The target is a cyanobacterial protein of the DUF2294 family, or possibly one domain of it. The site is a largely helical surface with adjoining loops, where hydrophobic side chains lie among charged ones, and the binder is a nanobody.

Target sequence: MTLSNPDLFNLERQIARTIQDFYDRLLGVSQSQVSCHLSNQILTIVIENSISIPEKLTLTSRESNAVLRWRSQLETAIQSQIRSAIEAKLKVPVLDVLIDTNLQAQRTGLILILESIPTALTNPT

Starting nanobody: QVQLQESGGGLVQAGGSLRLSCAASGSIISKYLSTWYRQAPGKQREWVATMSPMGITAYASSVEGRFTLSRDNAKNTVYLQMNSLKPEDTAVYYCNLRRGDDDYWGQGTQVTVSS

Backbone model:
């Protein structure tokens, strides 16, 4: 069965829930909101309120560098799980996972580069 | 209904070591973000160290290199190994477990480091 625009929308929502669940469990966050957009070979994900309570409490202290290093280590450690989950949903290999977090804005961005265009994108609009 | 039991505090001379324990019941500790905080009299509670559910740790600069977090999943316990203790480490130490809206605290264990 080929995917339509409603099917693409539902797939994007499924991906968003998966990412939210990873970050909720990994960081003990709550009220995170994940948006996801799939276009051609690029999957873009934005996570609002992606900062753990210890990180929030230390943002204004001398410990912000320790928190940034910890955040980077966490994101590196979860890249394989994110890659595997996205490959399972989209049925195409993921070539690259790029993650960055703006602690002050409490926002995390992910860009995943796909090896090919998923069939969900064969019906644009 | 998660309950936390902290232990391992006490009086120790400067340069000594202590190991604090945070044993959980009612849930599996490795599902939570585990954090130690401390509070000295007349001071605000300060962050000491955090371990993610995946076991990745971070430390406050004042304790890095001296304190080590670890976890024993079979005993459902998180440990804070404190080496090269200094009088300024004197405080009540609190264990915190967090996952989403779940937020559990122990009652605290006193650490006193004499000069």
């Amino acid at each position: 069965m080929t995917l339509s625009n409603p099917d693409l929308f539902n797939l994007e929502r499924q991906i968003a829930r998966t990412i939210q669940d990873f970050y909720d469990r990994l960081l003990g966050v709550s009220q995170s909101q994940v948006s996801c957009h799939l276009s051609n070979q690029i999957l873009t994900i934005v996570i609002e309120n992606s900062i753990s309570i210890p990180e929030k409490l230390t943002l204004t202290s001398r410990e912000s560098n320790a928190v940034l290093r910890w955040r980077s280590q966490l994101e590196t450690a979860i890249q394989s799980q994110i890659r595997s989950a996205i490959e399972a949903k989209l049925k195409v290999p993921v070539l690259d996972v790029l993650i960055d977090t703006n602690l002050q804005a409490q926002r995390t961005g992910l860009i995943l580069i796909l090896e090919s265009i998923p069939t969900a994108l064969t019906n644009p609009t | 209904q998660v309950q936390l039991q902290e232990s391992g505090g006490g009086l120790v001379q400067a340069g000594g070591s202590l190991r604090l324990s945070c044993a959980a019941s009612g849930s599996i500790i490795s599902k939570y973000l585990s954090t130690w905080y401390r509070q000295a009299p007349g001071k605000q509670r300060e962050w000491v160290a955090t371990m993610s559910p995946m076991g990745i740790t971070a430390y406050a600069s004042s304790v890095e290199g001296r304190f080590t977090l670890s976890r024993d999943n079979a005993k459902n316990t998180v440990y804070l190994q404190m080496n090269s203790l200094k009088p300024e480490d004197t405080a009540v130490y609190y264990c915190n477990l967090r996952r989403g809206d779940d937020d559990y605290w122990g009652q605290g264990t006193q650490v006193t480091v004499s000069s």

Residues are numbered sequentially along each chain, not by an antibody scheme. Every structure and outcome here is computed, and no affinity is measured. Each variant is built on the running best and compared with it.

## Positions 56 and 59

What do I56→W and Y59→L do in CDR2? I56 packs against the target's W70, Q73 and L74, with a backbone hydrogen bond to W70, while Y59 grazes E63 and A66. Predicted affinity falls sharply, and no reliable pose emerges. Tryptophan may be too bulky here, though either mutation could be responsible.

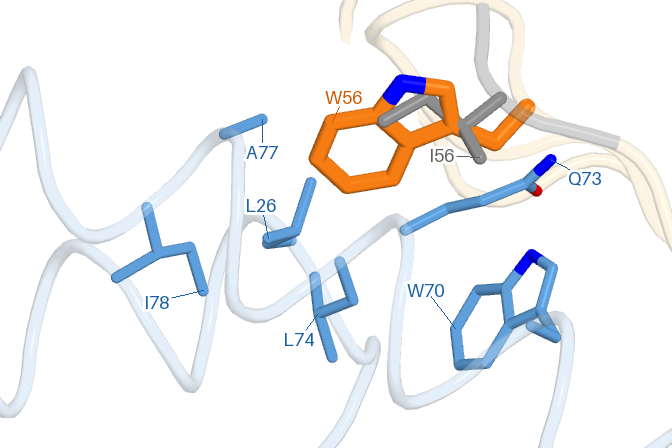
I56→W near target W70, Q73 and L74, with the old side chain gray, the new one orange and target residues blue. In every panel, a dashed line is a polar contact in that particular model; the text counts only contacts that most of the models share.

## Positions 54 and 56

How about M54→T with I56→V? M54 rests on the target's L26 and A77, and I56 on the patch around W70. Computed binding drops steeply, leaving no trustworthy pose. Shortening both side chains probably removes too much hydrophobic surface.

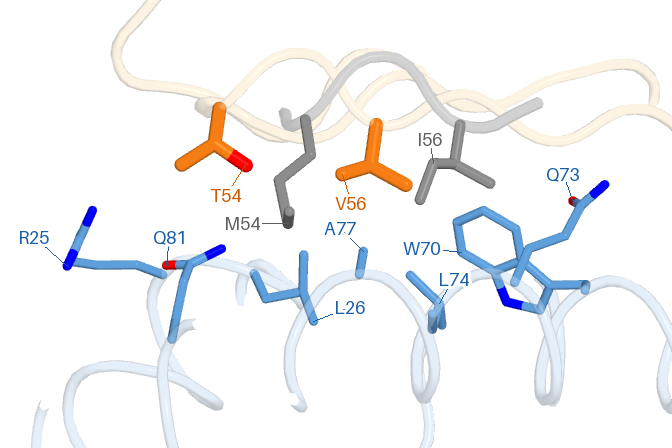
M54→T and I56→V near target L26, W70, L74 and A77.

## Position 101

Does D101→S matter in CDR3? The aspartate only brushes the target's S30. Predicted affinity hardly moves. Serine is just as peripheral, and the original design stays.

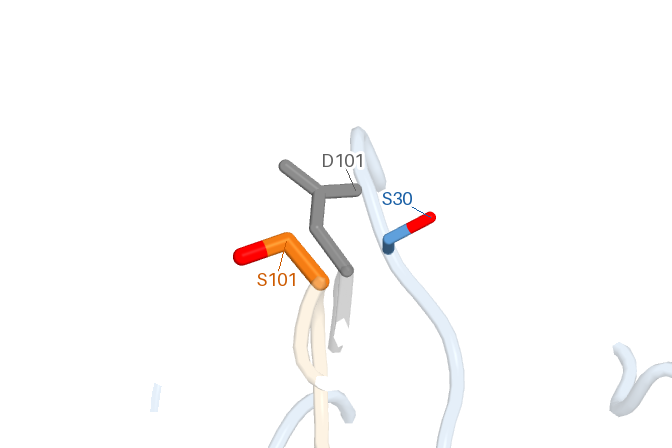
D101→S beside target S30.

## Position 53

What happens with P53→D, where the CDR2 proline lies against the target's L26? The variant ranks about the same and is not kept. Aspartate forms a salt bridge with the target's R25, perhaps just making up for the lost packing.

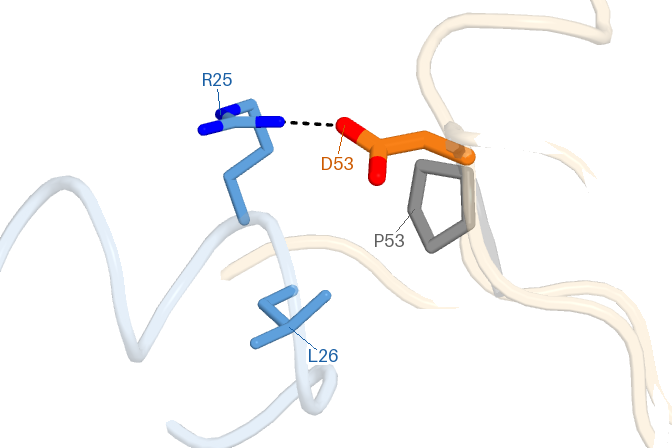
P53→D beside target R25 and L26.

## Positions 52 and 98

What comes of S52→R with R98→S? The nanobody's S52 lightly touches the target's L26, W70 and L74, and R98 in CDR3 leans on I53. Predicted affinity is far lower, with no dependable pose. Arginine may crowd a hydrophobic spot, or serine may leave I53 uncovered.

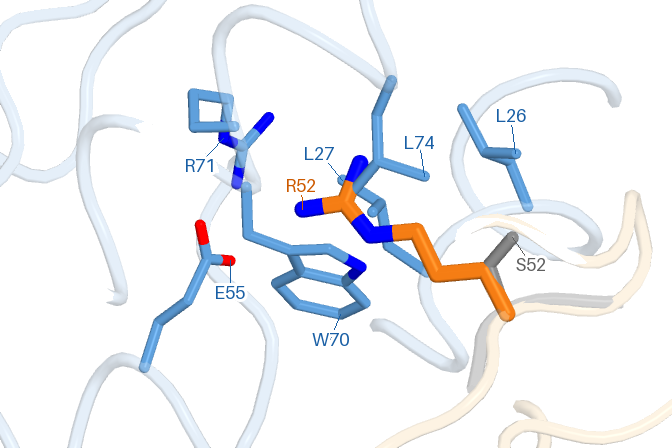
S52→R laid onto the earlier design's pose, near target L26, W70 and L74.

## Positions 54 and 57

How does M54→I fare with T57→V? M54 sits on the target's L26 and A77, while T57 skims W70 and Q73. Computed binding goes up, and this becomes the running best. I54 packs on the target's L74, and V57 stays marginal. Stiffer, branched isoleucine may suit the patch, but the pair shares the credit.

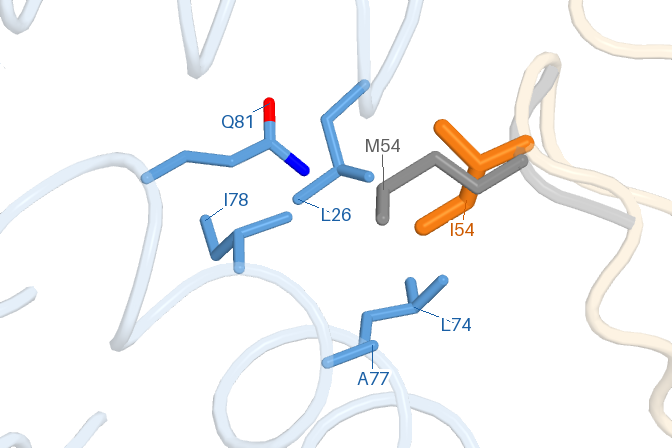
M54→I among target L26, L74 and A77.

## Positions 56 and 58

What follows from I56→F and A58→V? I56 contacts the target's Q73 and L74, and A58 lies on W70. The variant ranks far worse. F56 additionally reaches the target's A77, and V58 reaches A66 and V67, but the nanobody's L33 leaves P54. The added bulk may shift the fit.

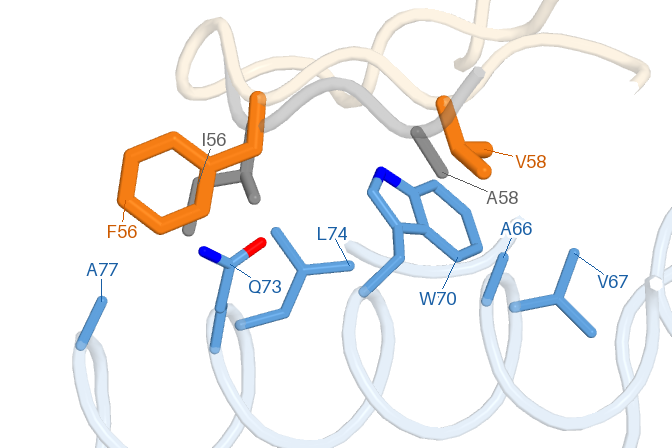
I56→F and A58→V near target A66, V67, W70, L74 and A77.

## Position 35

What does T35→A change in CDR1, where threonine packs on the target's P54? Predicted affinity falls a long way. Alanine makes no lasting contact, and framework W47 loses its packing on the target's E63. Threonine may also help position its neighbors.

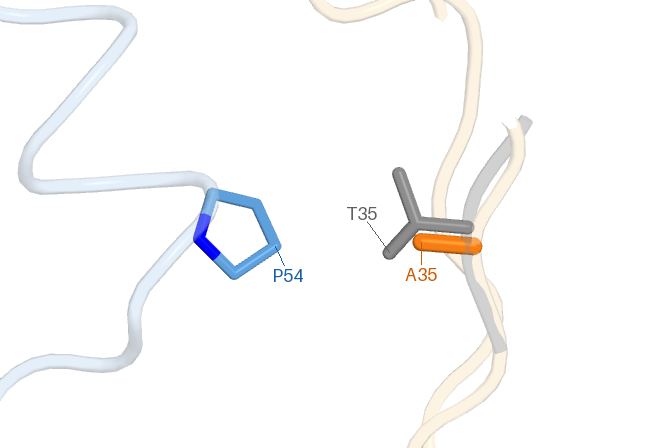
T35→A beside target P54.

## Positions 33 and 54

What if L33→T accompanies I54→M? L33 in CDR1 spans the target's P54 and W70, and I54 touches L74. Computed binding goes down. The restored methionine contacts the target's L26, L74, A77 and I78, but T33 no longer reaches W70, and the nanobody's Y37 and T50 lose packing. Those losses may outweigh the gains.

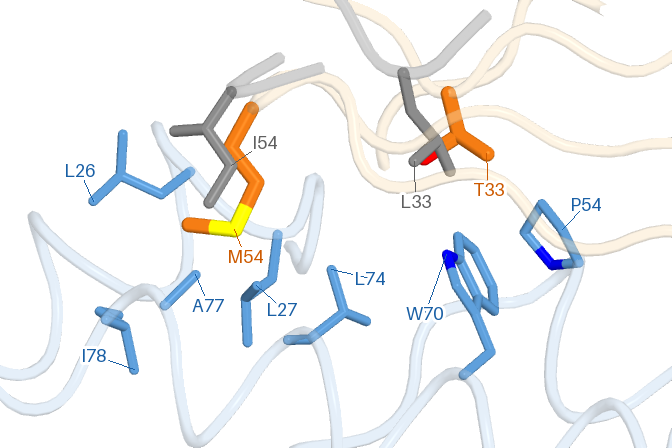
L33→T and I54→M near target L26, P54, W70 and L74.

## Positions 52 and 58

How do S52→A and A58→G fare in CDR2? The serine now packs on the target's L74, and the alanine on W70. Predicted affinity rises, and both mutations are carried forward. Each new residue touches the target only lightly, while the nanobody's L33 gains contact with L27, and I56 with A77. Smaller side chains may let the surrounding residues settle closer.

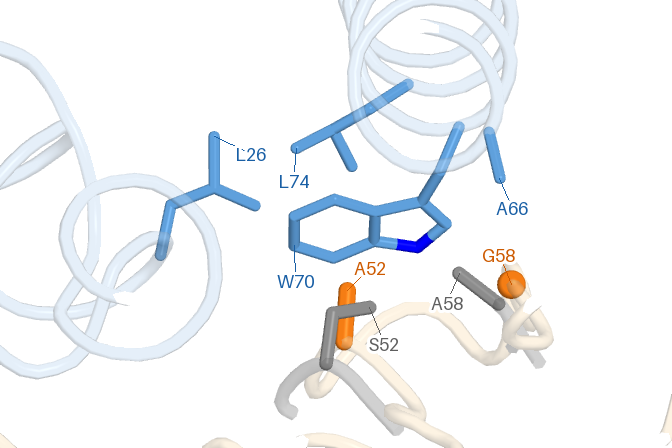
S52→A and A58→G near target L26, W70 and L74.

## Positions 57 and 100

What is the effect of V57→L with G100→L? V57 skims the target's W70 and Q73, and G100 in CDR3 grazes D24 and the G28 to S30 loop. Computed binding stays level, so neither is kept. L100 packs on the target's D24 and R25 as the nanobody's R99 leaves R25, possibly an even trade.

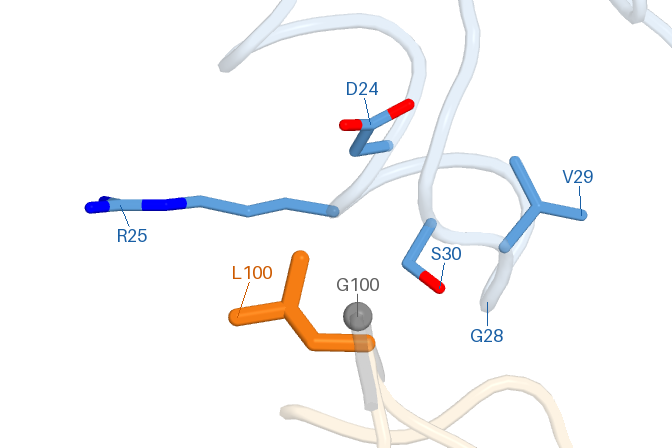
G100→L near target D24, R25 and S30.

## Position 98

What does R98→I do? The arginine packs on the target's I53 and hydrogen bonds to the backbone of G28. Predicted affinity is higher, making this the running best. Isoleucine keeps the I53 contact without the hydrogen bond, so a compact nonpolar partner seems to suit I53. The nanobody's T35 and Y37 also lose packing, apparently an affordable cost in this design.

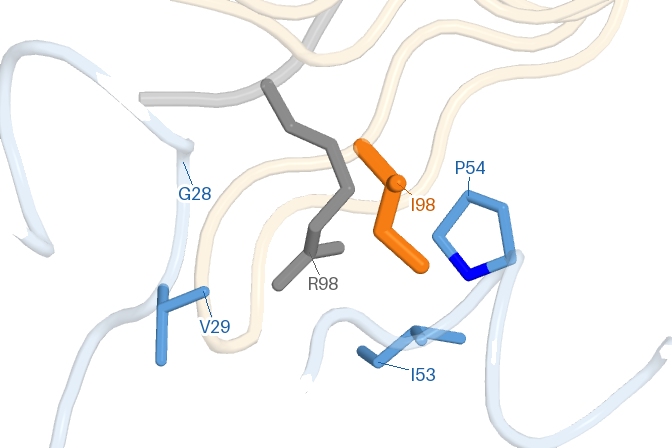
R98→I near target G28, I53 and P54.

## Positions 58 and 101

How about G58→E with D101→R? G58 just brushes the target's W70, and D101 its Q31. Computed binding goes far down, even though E58 forms a salt bridge with the target's R69 and a hydrogen bond with Q73, and R101 packs on Q31. The nanobody's I54 loses its backbone hydrogen bond to L26 and its packing on A77, suggesting that CDR2 is displaced.

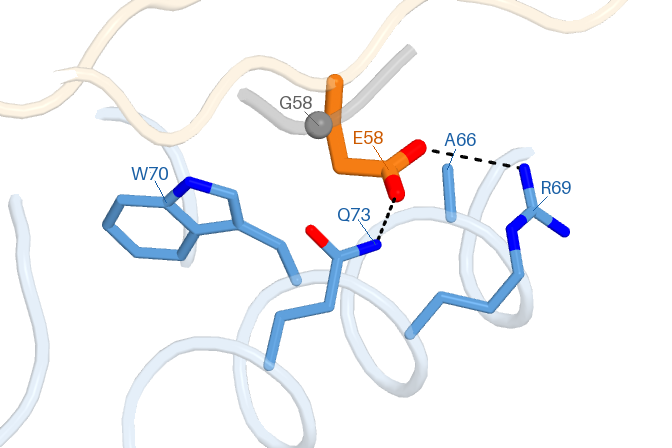
G58→E near target R69, W70 and Q73.

## Position 98 again

Does I98→V alter things, given that isoleucine rests on the target's I53? Predicted affinity is essentially unchanged. Valine keeps that contact, so the extra carbon seems dispensable, though the running best retains I98.

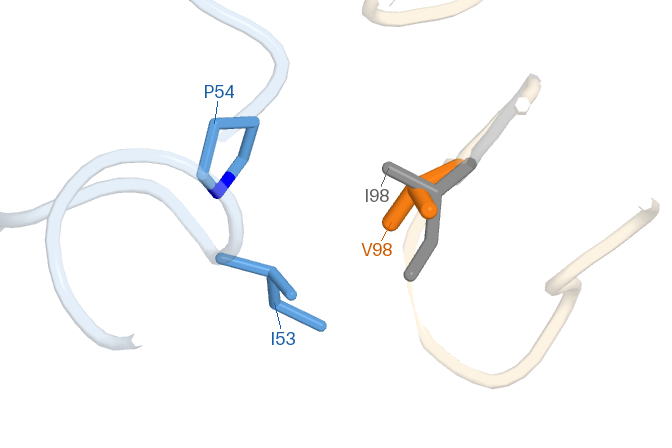
I98→V beside target I53 and P54.

## Positions 33 and 59

What about L33→E with Y59→L? L33 contacts the target's G28, S52, P54 and W70, while Y59 grazes A66. The variant ranks much worse. E33 hydrogen bonds to the target's S52 and holds P54 but loses G28 and W70, and L59 remains peripheral. A charge in this nonpolar spot is a plausible cause, although it is not tested alone.

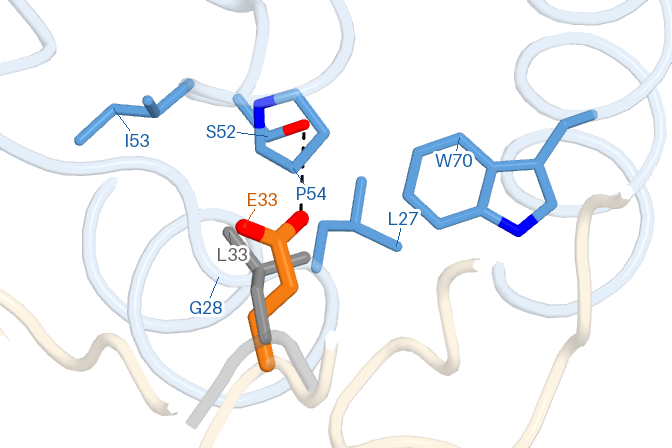
L33→E near target G28, S52, P54 and W70.

## Positions 50 and 98

What happens when T50→K joins I98→V? T50 in CDR2 packs on the target's P54 and W70, and I98 on I53. Predicted affinity plunges, and no convincing pose remains. Since I98→V alone is neutral, lysine is the likely cause, probably being too long and charged for this space.

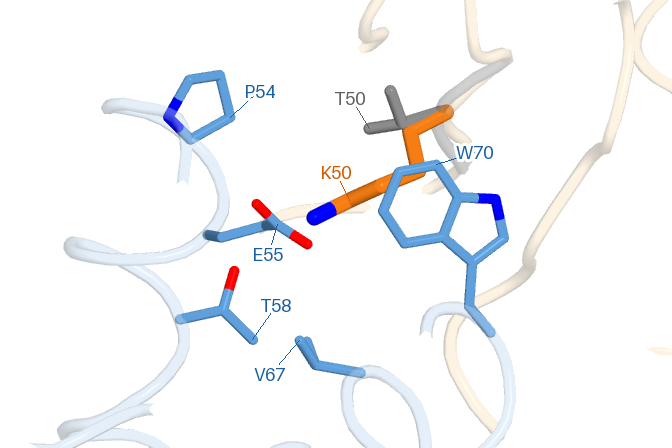
T50→K near target P54 and W70.

## Positions 98 and 100

How do I98→L and G100→L fare together? I98 touches the target's I53, and G100 now makes a backbone hydrogen bond to S30. Computed binding goes down sharply. L98 packs on the target's G28 and I53, and L100 on D24 and S30, with its backbone bonding to G28 instead. The nanobody's L33 and T50 lose packing. G100→L was tolerated in an earlier design, so the trouble may lie in L98 or the combination.

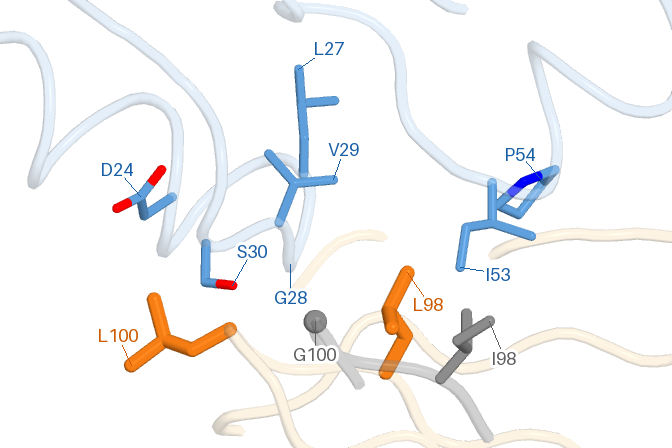
I98→L and G100→L near target D24, G28, S30 and I53.

## What this target wants

The best design overall carries S52→A, M54→I, T57→V, A58→G and R98→I. It ranks far better than the start, and its interface is predicted with confidence.

Final nanobody: QVQLQESGGGLVQAGGSLRLSCAASGSIISKYLSTWYRQAPGKQREWVATMAPIGIVGYASSVEGRFTLSRDNAKNTVYLQMNSLKPEDTAVYYCNLIRGDDDYWGQGTQVTVSS

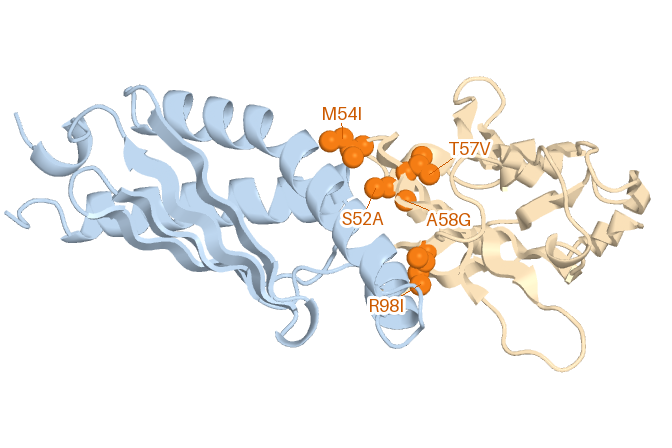
The final complex, with the target pale blue, the nanobody pale orange and side chains that differ from the start as orange spheres.

The predictions favor moderately sized, uncharged side chains over the target's hydrophobic surface. The nanobody's L33 and T50 cover P54 and W70, I54 and I56 cover L26, L74 and A77, and isoleucine or valine at 98 meets I53. They also favor very small residues at nanobody positions 52 and 58, and threonine over alanine at 35. Around this core, the nanobody's E64 and R99 form salt bridges with the target's R69 and D24, and S61 and G100 hydrogen bond to E63 and S30.

The changes to avoid appear to be charges at nanobody positions 33, 50, 52 and 58, and aromatic bulk at 56, though all of this evidence comes from paired mutations. New salt bridges and extra contacts do not by themselves raise predicted affinity, and the fit of the core seems to matter more.